Designing an antibody Fv against the KorC repressor

The target is the KorC repressor protein of Halopseudomonas xinjiangensis, possibly just one domain of it. Its site joins two stretches of chain: a helical segment and the loop after it near the N-terminus, and a loop at the C-terminal end. All structures and binding effects here come from computer prediction, and none from experiment.

Target sequence: MEIPPPYTPKQAYVPTVSLLPYDGGWQAPDREAVRAVLTKAKLDPRLASDFLGVSRKEVNRWTTGEGDVPFACWALLCWRAGVGFTEVWW

Starting antibody: VH: QVQLVQSGAEVKKPGASVKVSCKASGYTITDNPMSWVRQAPGQGLEWMGVIKKDGDTKYAQKLQGRVTMTTDTSTSTAYMELRSLRSDDTAVYYCARIDKTAMDVWGQGTTVTVSS VL: DIQMTQSPSSLSASVGDRVTITCRASEDVNVYLSWYQQKPGKAPKLLIYAAEALETGVPSRFSGSGSGTDFTLTISSLQPEDFATYYCQQEPKGFTFGQGTKLEIK

Predicted complex (target, then binder):
Amino acid sequence: MEIPPPYTPKQAYVPTVSLLPYDGGWQAPDREAVRAVLTKAKLDPRLASDFLGVSRKEVNRWTTGEGDVPFACWALLCWRAGVGFTEVWW
Amino acid sequence: QVQLVQSGAEVKKPGASVKVSCKASGYTITDNPMSWVRQAPGQGLEWMGVIKKDGDTKYAQKLQGRVTMTTDTSTSTAYMELRSLRSDDTAVYYCARIDKTAMDVWGQGTTVTVSS
Amino acid sequence: DIQMTQSPSSLSASVGDRVTITCRASEDVNVYLSWYQQKPGKAPKLLIYAAEALETGVPSRFSGSGSGTDFTLTISSLQPEDFATYYCQQEPKGFTFGQGTKLEIK
Repeated sequence: MEIPPPYTPKQAYVPTVSLLPYDGGWQAPDREAVRAVLTKAKLDPRLASDFLGVSRKEVNRWTTGEGDVPFACWALLCWRAGVGFTEVWW
Repeated sequence: QVQLVQSGAEVKKPGASVKVSCKASGYTITDNPMSWVRQAPGQGLEWMGVIKKDGDTKYAQKLQGRVTMTTDTSTSTAYMELRSLRSDDTAVYYCARIDKTAMDVWGQGTTVTVSS
Repeated sequence: DIQMTQSPSSLSASVGDRVTITCRASEDVNVYLSWYQQKPGKAPKLLIYAAEALETGVPSRFSGSGSGTDFTLTISSLQPEDFATYYCQQEPKGFTFGQGTKLEIK
């Protein structure tokens, strides 16, 4: 059993447009941002599936770039990782 | 082509009220929050308040109690009313649409002069 | 009370110069910071939103960076039409503007 070293993403690794409100110009992140936020949240695909209430297959689609992460899932991942989505979007 | 067109210049005496209009075109006015910003002569920009998509408002603390912001969806027009005017309320008043957590579209400005 | 402090308050520069303006927030505003250009007698114009994203129609010589409390607007090669006052603004802590930076062409 081998666990790679933890990856600690930089704040700037997350595209800032992925931190906008859904109805205020939000753009879904790429797979690299999804992977970085999952690492910072200390979630592998199984744990993320349990945390978000979605299938592991869906999480794997986001991490490979085969599908975009939905806004609500992204917001929860970012909240868990301590990235973006602060107090208000008025 | 999103556009905000404001009402014309106003001259007021201290103690009066002013109501500035801001007519939106090119989008549905309730799809975005609307903010109001003023600028006294030779000074910087001062945020006054915002009316959100659901009609809730939040005002700058120093203006709380003197300002009211409303939207009339039937005419696609936002309004800002400032009461109990003082000479230091002399400024250009702007409406601005909020999108992308920024003020992406601005009205042309309305000059309000408060003098005795 | 969040304070937004721009530096410098004014500067003179020549056409072709690289210009850097900074904005410091007294509290963490994450990435929710925008930059505006205002020419005399005109309404402000949005340049940069979400700290780094360039608004449509804004020339690529403008760029923004930063997160948290420290932000920078850069003009890579100053043009005569860039004579203006520049403002930063944060959104999450009450839409406060910086005091402005007046950029004059030498």

The site spans roughly Thr16 to Gly25 and Gly82 to Trp90. Target residues have no prefix, while H: and L: mark the binder's heavy and light chains, numbered sequentially rather than by an antibody scheme. Each mutant is made from and compared with the parent sequence, the best design up to that point.

1. What does L:E91I + L:P92F + L:K93Y do in CDR-L3? Result: Predicted affinity is much lower, and the parent stays. L:Glu91 lies against Trp89 and Trp90 and hydrogen-bonds to the latter, while L:Pro92 only grazes the target and L:Lys93 has no stable contact. The mutant cannot be placed reliably. Crowding by the new aromatic rings is a possible cause, but the mutations cannot be judged separately.

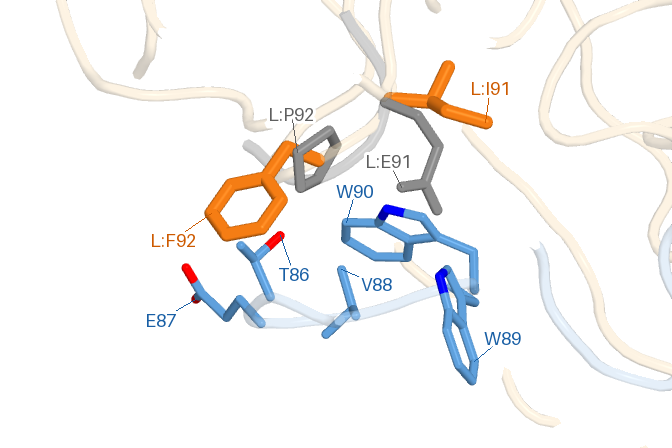
L:P92F and L:E91I, overlaid on the parent's pose near Thr86 to Trp90, with old side chains gray, new ones orange and target residues blue. These views use one predicted model apiece and draw its polar contacts as dashes; the discussion ignores those that don't recur across predictions.

2. How does H:D99S + L:G94M fare in the two CDR3 loops? Result: The pair is predicted to be tolerated, with no real gain, so it is not kept. H:Asp99 skims Asp23, Gly24 and Gly25, and serine skims only Gly24. L:Met94 rests on Trp90, which glycine hardly reached, while L:Asn30 loses touch with Gly84.

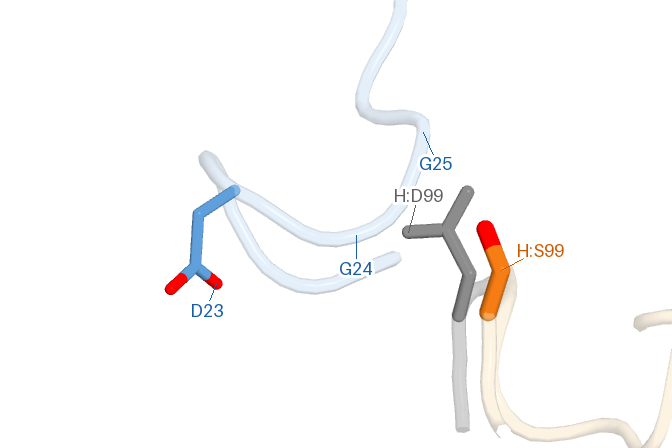
H:D99S beside Asp23, Gly24 and Gly25.

3. What happens with L:N30F in CDR-L1? Result: This mutant is a far poorer predicted binder and is dropped. L:Asn30 sits against Gly84 and Thr86. With phenylalanine there is no trustworthy pose, so contacts cannot explain the loss, though the larger ring may be hard to accommodate in this parent.

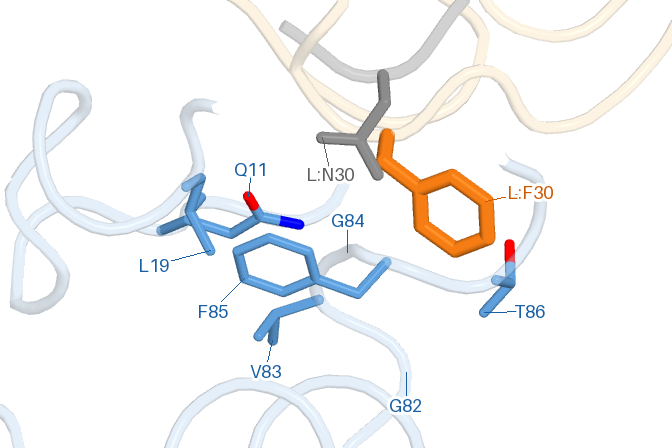
L:N30F near Leu19 and the stretch from Gly82 to Thr86.

4. What is the effect of H:T101L + L:Y32V + L:E91K? Result: The mutant is predicted to bind more weakly and is not kept. In CDR-H3, H:Leu101 adds Gly24 and Trp90 to threonine's contact with Pro21. In CDR-L1, however, L:Tyr32 hydrogen-bonds to the backbone of Leu19 and Phe85, whereas valine merely touches Val88. L:Lys91 lacks glutamate's hydrogen bonds to Trp90, and H:Lys100 loses its backbone bond to Gly24. The added packing apparently does not repay these losses.

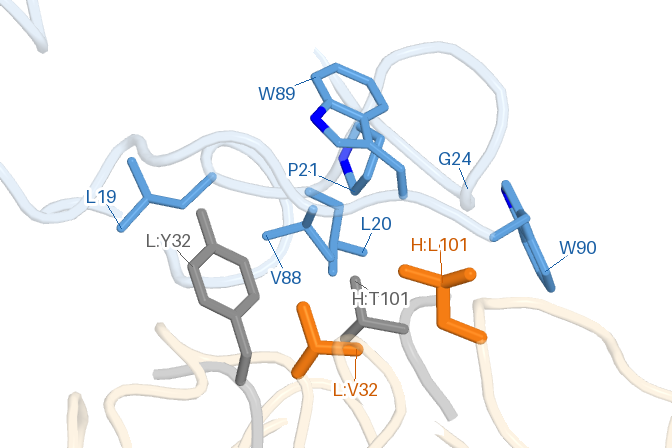
L:Y32V and H:T101L among Leu19, Pro21, Gly24, Val88 and Trp90.

5. What follows from H:D99S + H:T101F + L:Y49M? Result: The combination is predicted to be severely damaging, and the parent stands. It puts a bulky ring where H:Thr101 meets Pro21 and removes the framework ring of L:Tyr49 from Leu20. No dependable pose emerges. H:D99S was tolerated in mutant 2, so suspicion falls on the other two mutations.

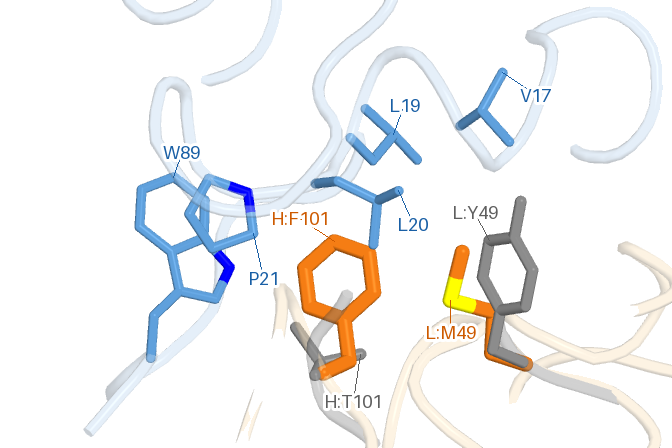
H:T101F and L:Y49M, overlaid on the parent's pose near Leu19, Leu20 and Pro21.

6. How does H:K53T + H:K58Q + L:Y32F compare with the parent? Result: Predicted affinity is far lower, and the mutant is discarded. In the parent's CDR-H2, H:Lys53 forms a salt bridge with Asp23 and H:Lys58 leans on Trp90. Threonine cannot supply that charge, and L:Phe32 lacks tyrosine's hydrogen-bonding hydroxyl. Either loss could matter, but the mutant's pose is too uncertain to tell.

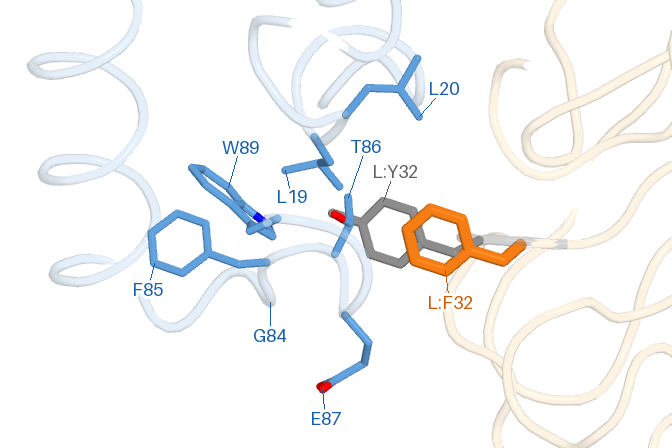
L:Y32F near Leu19, Phe85 and Trp89.

7. What about L:Y32F + L:Y49N + L:A50D? Result: This mutant is predicted to bind much more weakly and is set aside, with no reliable pose. It removes the L:Tyr32 hydroxyl and the L:Tyr49 ring beside Leu20, and puts a charge where L:Ala50 of CDR-L2 nestles against Thr16. Polar side chains probably suit this leucine-rich patch poorly, though no single mutation can be blamed.

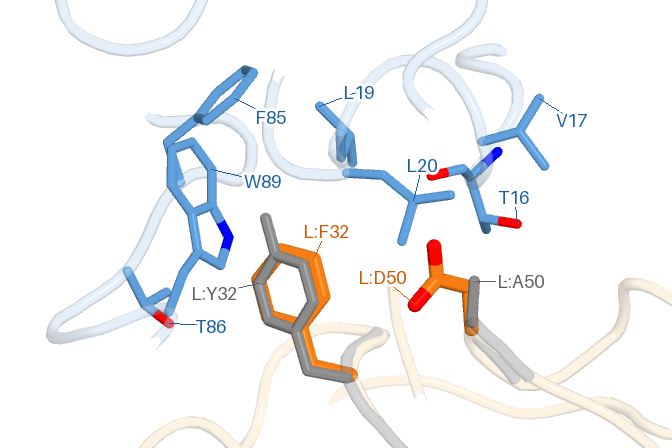
L:Y32F and L:A50D, overlaid on the parent's pose near Thr16, Leu19 and Phe85.

8. What does H:D99F + H:T101L do in CDR-H3? Result: Predicted affinity is higher, and this becomes the parent sequence. H:Phe99 lies on Gly24 and Gly25, which aspartate only brushed; glycines leave backbone exposed for a flat ring to cover. H:Leu101 keeps Pro21 and adds Leu20 and Val88. L:Glu91 loses its hydrogen bond to the Trp90 backbone, but fuller nonpolar packing seems to outweigh that. The credit belongs to the pair.

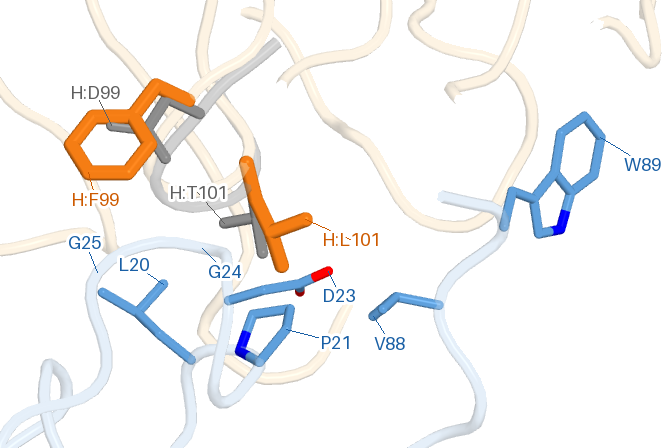
H:T101L and H:D99F with Leu20, Pro21, Gly24, Gly25 and Val88.

9. How does L:N30R + L:Y32G fare in CDR-L1? Result: It is a poorer predicted binder, so the parent is retained. L:Arg30 touches Thr86 in place of Gly84. L:Gly32 gives up tyrosine's hydrogen bond to Leu19 and its packing on Leu19 and Val88. L:Val31 also leaves Leu19, and H:Lys100 leaves Leu20, suggesting a looser hold on these leucines.

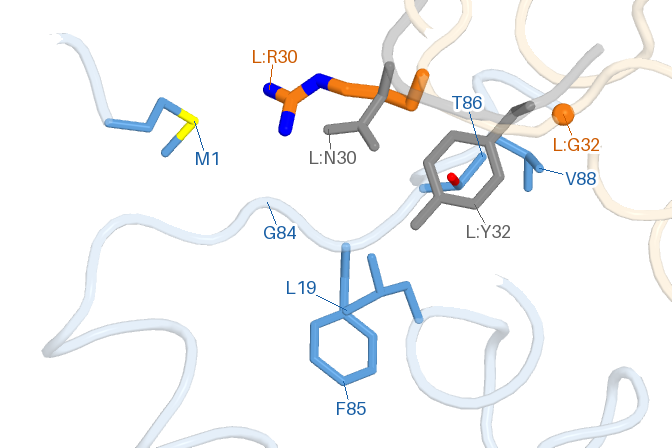
L:N30R and L:Y32G near Leu19, Gly84, Thr86 and Val88.

10. What is the effect of L:A50H in CDR-L2? Result: The mutation is predicted to be highly damaging and is rejected. L:Ala50 packs against Thr16 and hydrogen-bonds to it through its own backbone. The histidine mutant has no credible pose. Together with mutant 7, this suggests that such a close approach leaves little room beyond a methyl group.

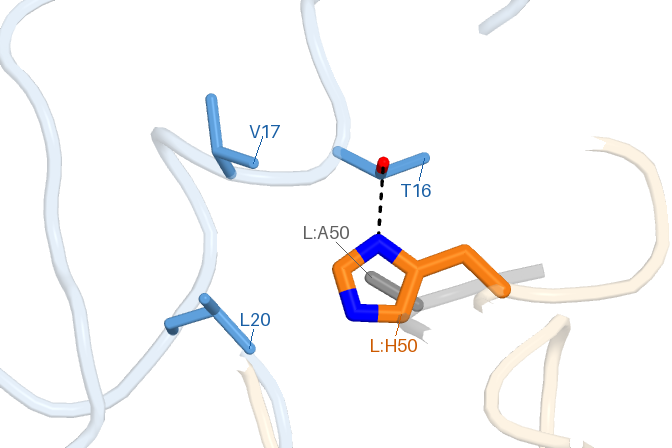
L:A50H beside Thr16, Val17 and Leu20.

11. What comes of H:K100W + L:Y32L + L:E52D? Result: Predicted affinity is much lower, and the parent stays. In the parent, H:Lys100 lies along Leu20 and bonds backbone to backbone with Gly24, L:Tyr32 holds Leu19, and L:Glu52 of CDR-L2 hydrogen-bonds to Thr16. Added bulk, a missing hydroxyl and a shorter acid could each disturb these contacts, but the mutant cannot be placed well enough to say.

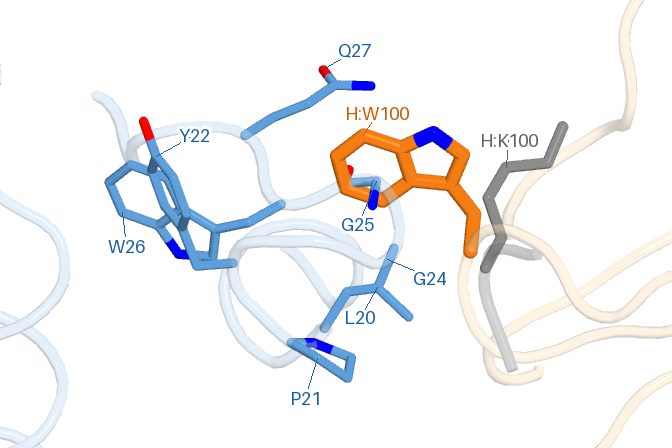
H:K100W, overlaid on the parent's pose near Leu20, Pro21 and Gly24.

12. How does H:K53L + H:K58M + H:L101F perform? Result: The mutant is a much poorer predicted binder, lacks a reliable pose and is not kept. H:Leu53 cannot form the salt bridge with Asp23, methionine replaces lysine beside Trp90, and phenylalanine may overfill the space that H:Leu101 occupies among Leu20, Pro21 and Val88. The pattern echoes mutants 5 and 6 without isolating a cause.

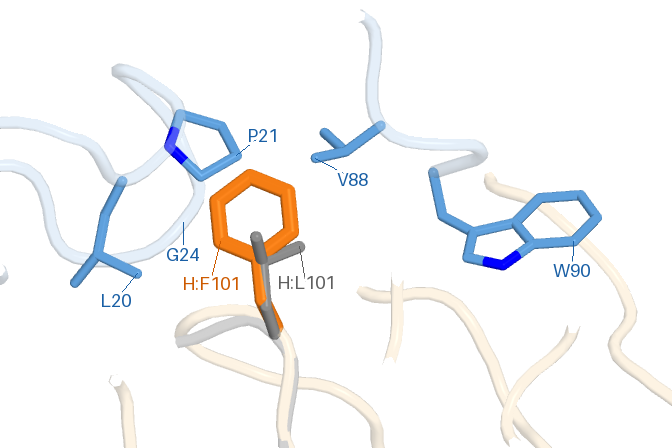
H:L101F, overlaid on the parent's pose near Leu20, Pro21 and Val88.

13. What happens with H:F99S + L:P92L? Result: The mutant is predicted to bind more weakly, and the parent remains. L:Leu92 gains packing on Thr86 and Val88 and a backbone hydrogen bond with Trp89. H:Ser99, however, abandons Gly24 and Gly25, and H:Lys100 loses both Leu20 and Gly24. Gains at the C-terminal loop apparently fail to offset this loosening of CDR-H3.

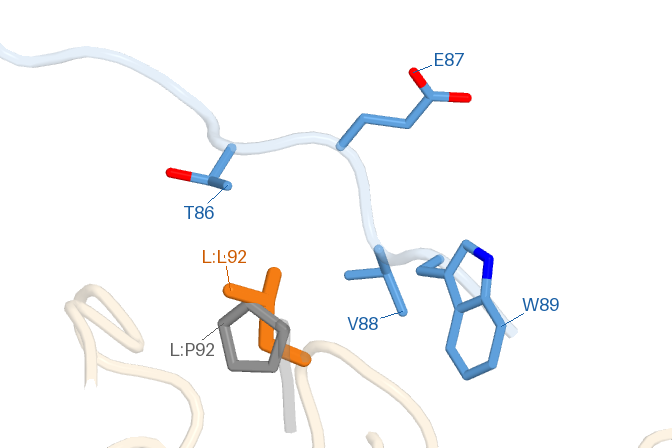
L:P92L beside Thr86, Glu87, Val88 and Trp89.

14. What does L:N30F + L:P92N + L:G94L do? Result: The combination is predicted to be advantageous and becomes the parent sequence. L:Phe30 spreads over Gly82, Val83 and Gly84, where asparagine reached only Gly84. L:Asn92 makes backbone hydrogen bonds to Thr86 and Glu87, plausibly helped by the loss of proline's rigid ring and missing NH. L:Leu94 meets Trp90, and L:Lys93 now touches Glu87. L:N30F alone was predicted to be very damaging in mutant 3, so its effect appears to depend on the changes in CDR-L3, CDR-H3 or both.

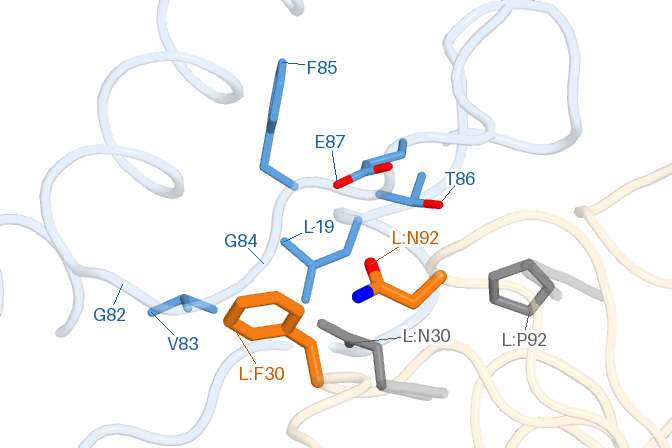
L:N30F and L:P92N along the stretch from Gly82 to Glu87.

15. How does H:D56E + L:N92G + L:F95P compare with the parent? Result: Predicted affinity is lower, and the mutant is dropped. Neither acid at H:56 in CDR-H2 contacts the target steadily, and L:Pro95 touches Trp90 as phenylalanine did. L:Gly92 loses the hydrogen bonds to Thr86 and Glu87, and L:Lys93 leaves Glu87. Those bonds used the binder's backbone, so a change in CDR-L3 shape is a likely cause.

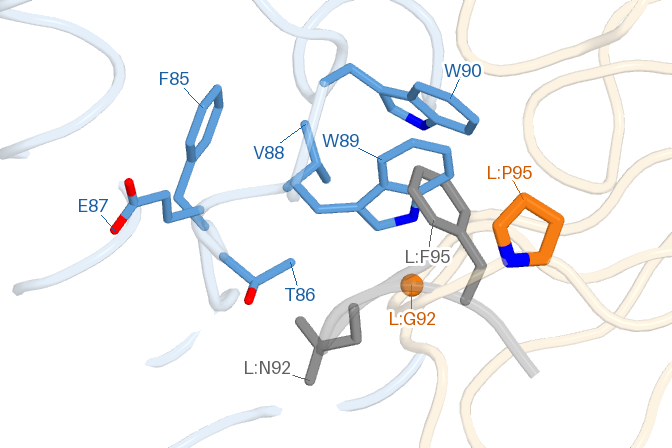
L:N92G and L:F95P near Thr86, Glu87 and Trp90.

16. What is the effect of L:E91S in CDR-L3? Result: This is a better predicted binder and becomes the parent sequence. L:Glu91 has a backbone hydrogen bond to Thr86, whereas serine only grazes Trp89; L:Phe30 gains contact with Thr86. The contacts do not readily explain the gain. A small, neutral side chain may let the loops settle more easily, which would fit the poorer predictions for the isoleucine and lysine mutants.

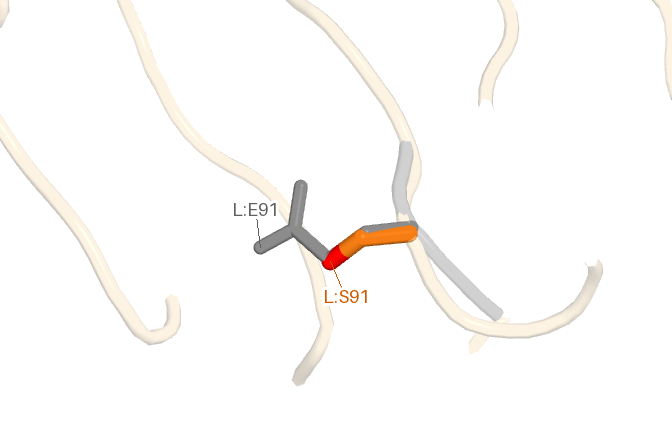
L:E91S, with no target residue close enough to be drawn.

17. What does H:K53R do in CDR-H2? Result: Predicted affinity is essentially unchanged, so lysine stays. Arginine preserves the salt bridge with Asp23, suggesting that positive charge matters more here than the exact shape of the side chain.

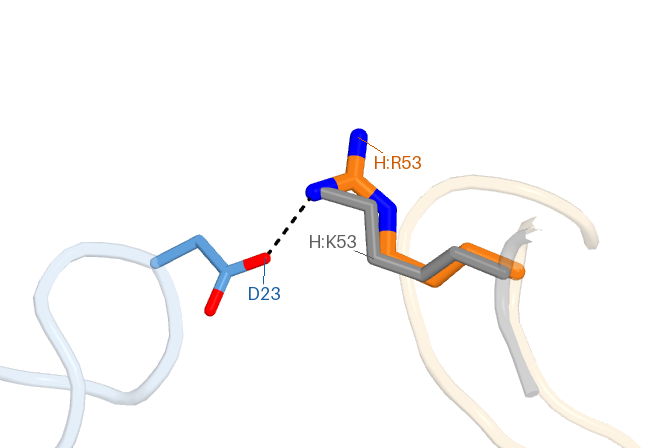
H:K53R beside Asp23.

18. How does L:Y32T fare in CDR-L1? Result: The mutant is predicted to bind far more weakly and is not adopted. L:Tyr32 hydrogen-bonds to the backbone of Leu19 and Phe85 and packs on Leu19 and Gly84, while threonine touches only Thr86. L:Phe30 shifts off Gly82 and Val83, and L:Val31 loses Leu19. Threonine has a hydroxyl but apparently lacks the reach to tie the two stretches of the site together.

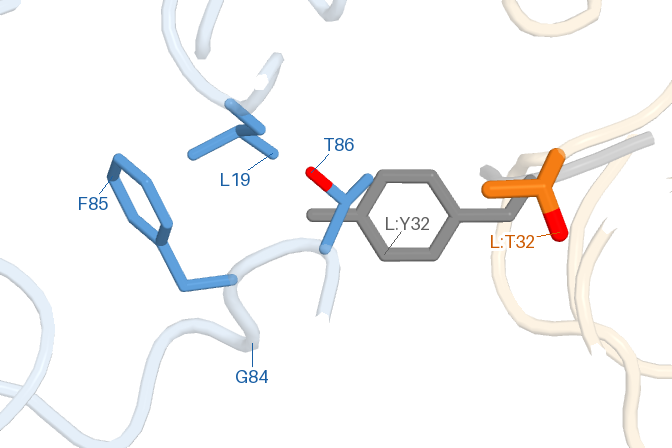
L:Y32T near Leu19, Gly84, Phe85 and Thr86.

The best design overall is mutant 16, which carries H:D99F + H:T101L + L:N30F + L:E91S + L:P92N + L:G94L. It is a far better predicted binder than the starting antibody, and its interface is modelled with confidence.

Final sequence: VH: QVQLVQSGAEVKKPGASVKVSCKASGYTITDNPMSWVRQAPGQGLEWMGVIKKDGDTKYAQKLQGRVTMTTDTSTSTAYMELRSLRSDDTAVYYCARIFKLAMDVWGQGTTVTVSS VL: DIQMTQSPSSLSASVGDRVTITCRASEDVFVYLSWYQQKPGKAPKLLIYAAEALETGVPSRFSGSGSGTDFTLTISSLQPEDFATYYCQQSNKLFTFGQGTKLEIK

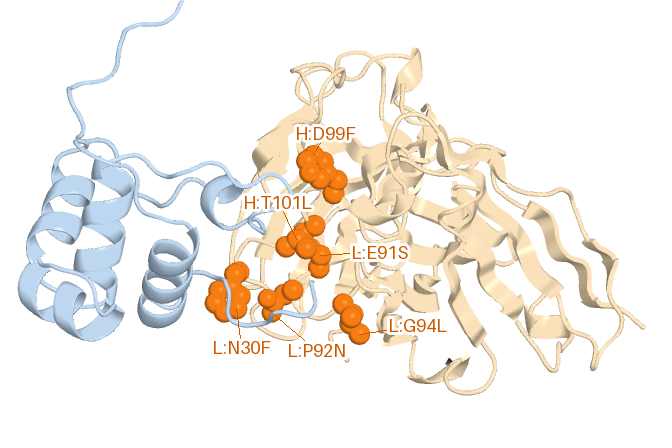
The whole final complex, with the target pale blue, the binder pale orange and side chains that differ from the start shown as orange spheres.

What does this target want from a binder? The predictions favor tyrosine at L:32, with a ring to pack on Leu19 and a hydroxyl to reach the backbone of Leu19 and Phe85. Every mutant that replaces it has lower predicted affinity, although only threonine is tested alone. Around Thr16, Leu19 and Leu20, they favor a small residue at L:50, flanked in the final design by L:Val31, L:Tyr49 and L:Glu52.

On the heavy chain, the predictions favor a positive charge at H:53 facing Asp23, and the pairing of an aromatic ring at H:99 over Gly24 and Gly25 with leucine at H:101, which in the final design touches Pro21, Trp89 and Trp90. Between them, H:Lys100 holds Leu20 and Gly24. Along the C-terminal loop, they favor serine at L:91 and, as a set, L:Phe30 over Gly82 to Gly84, L:Asn92 beside Glu87 and L:Leu94, which has no steady contact in the final model.

The predictions argue against bulk at L:50 and against shortening L:Tyr32. On weaker evidence from combined mutations, they also disfavor removing the charge at H:53 or placing large rings at H:100 or H:101. Avoid assuming that a mutation transfers between parents, since L:Phe30 appears in both a much poorer predicted binder and the best one.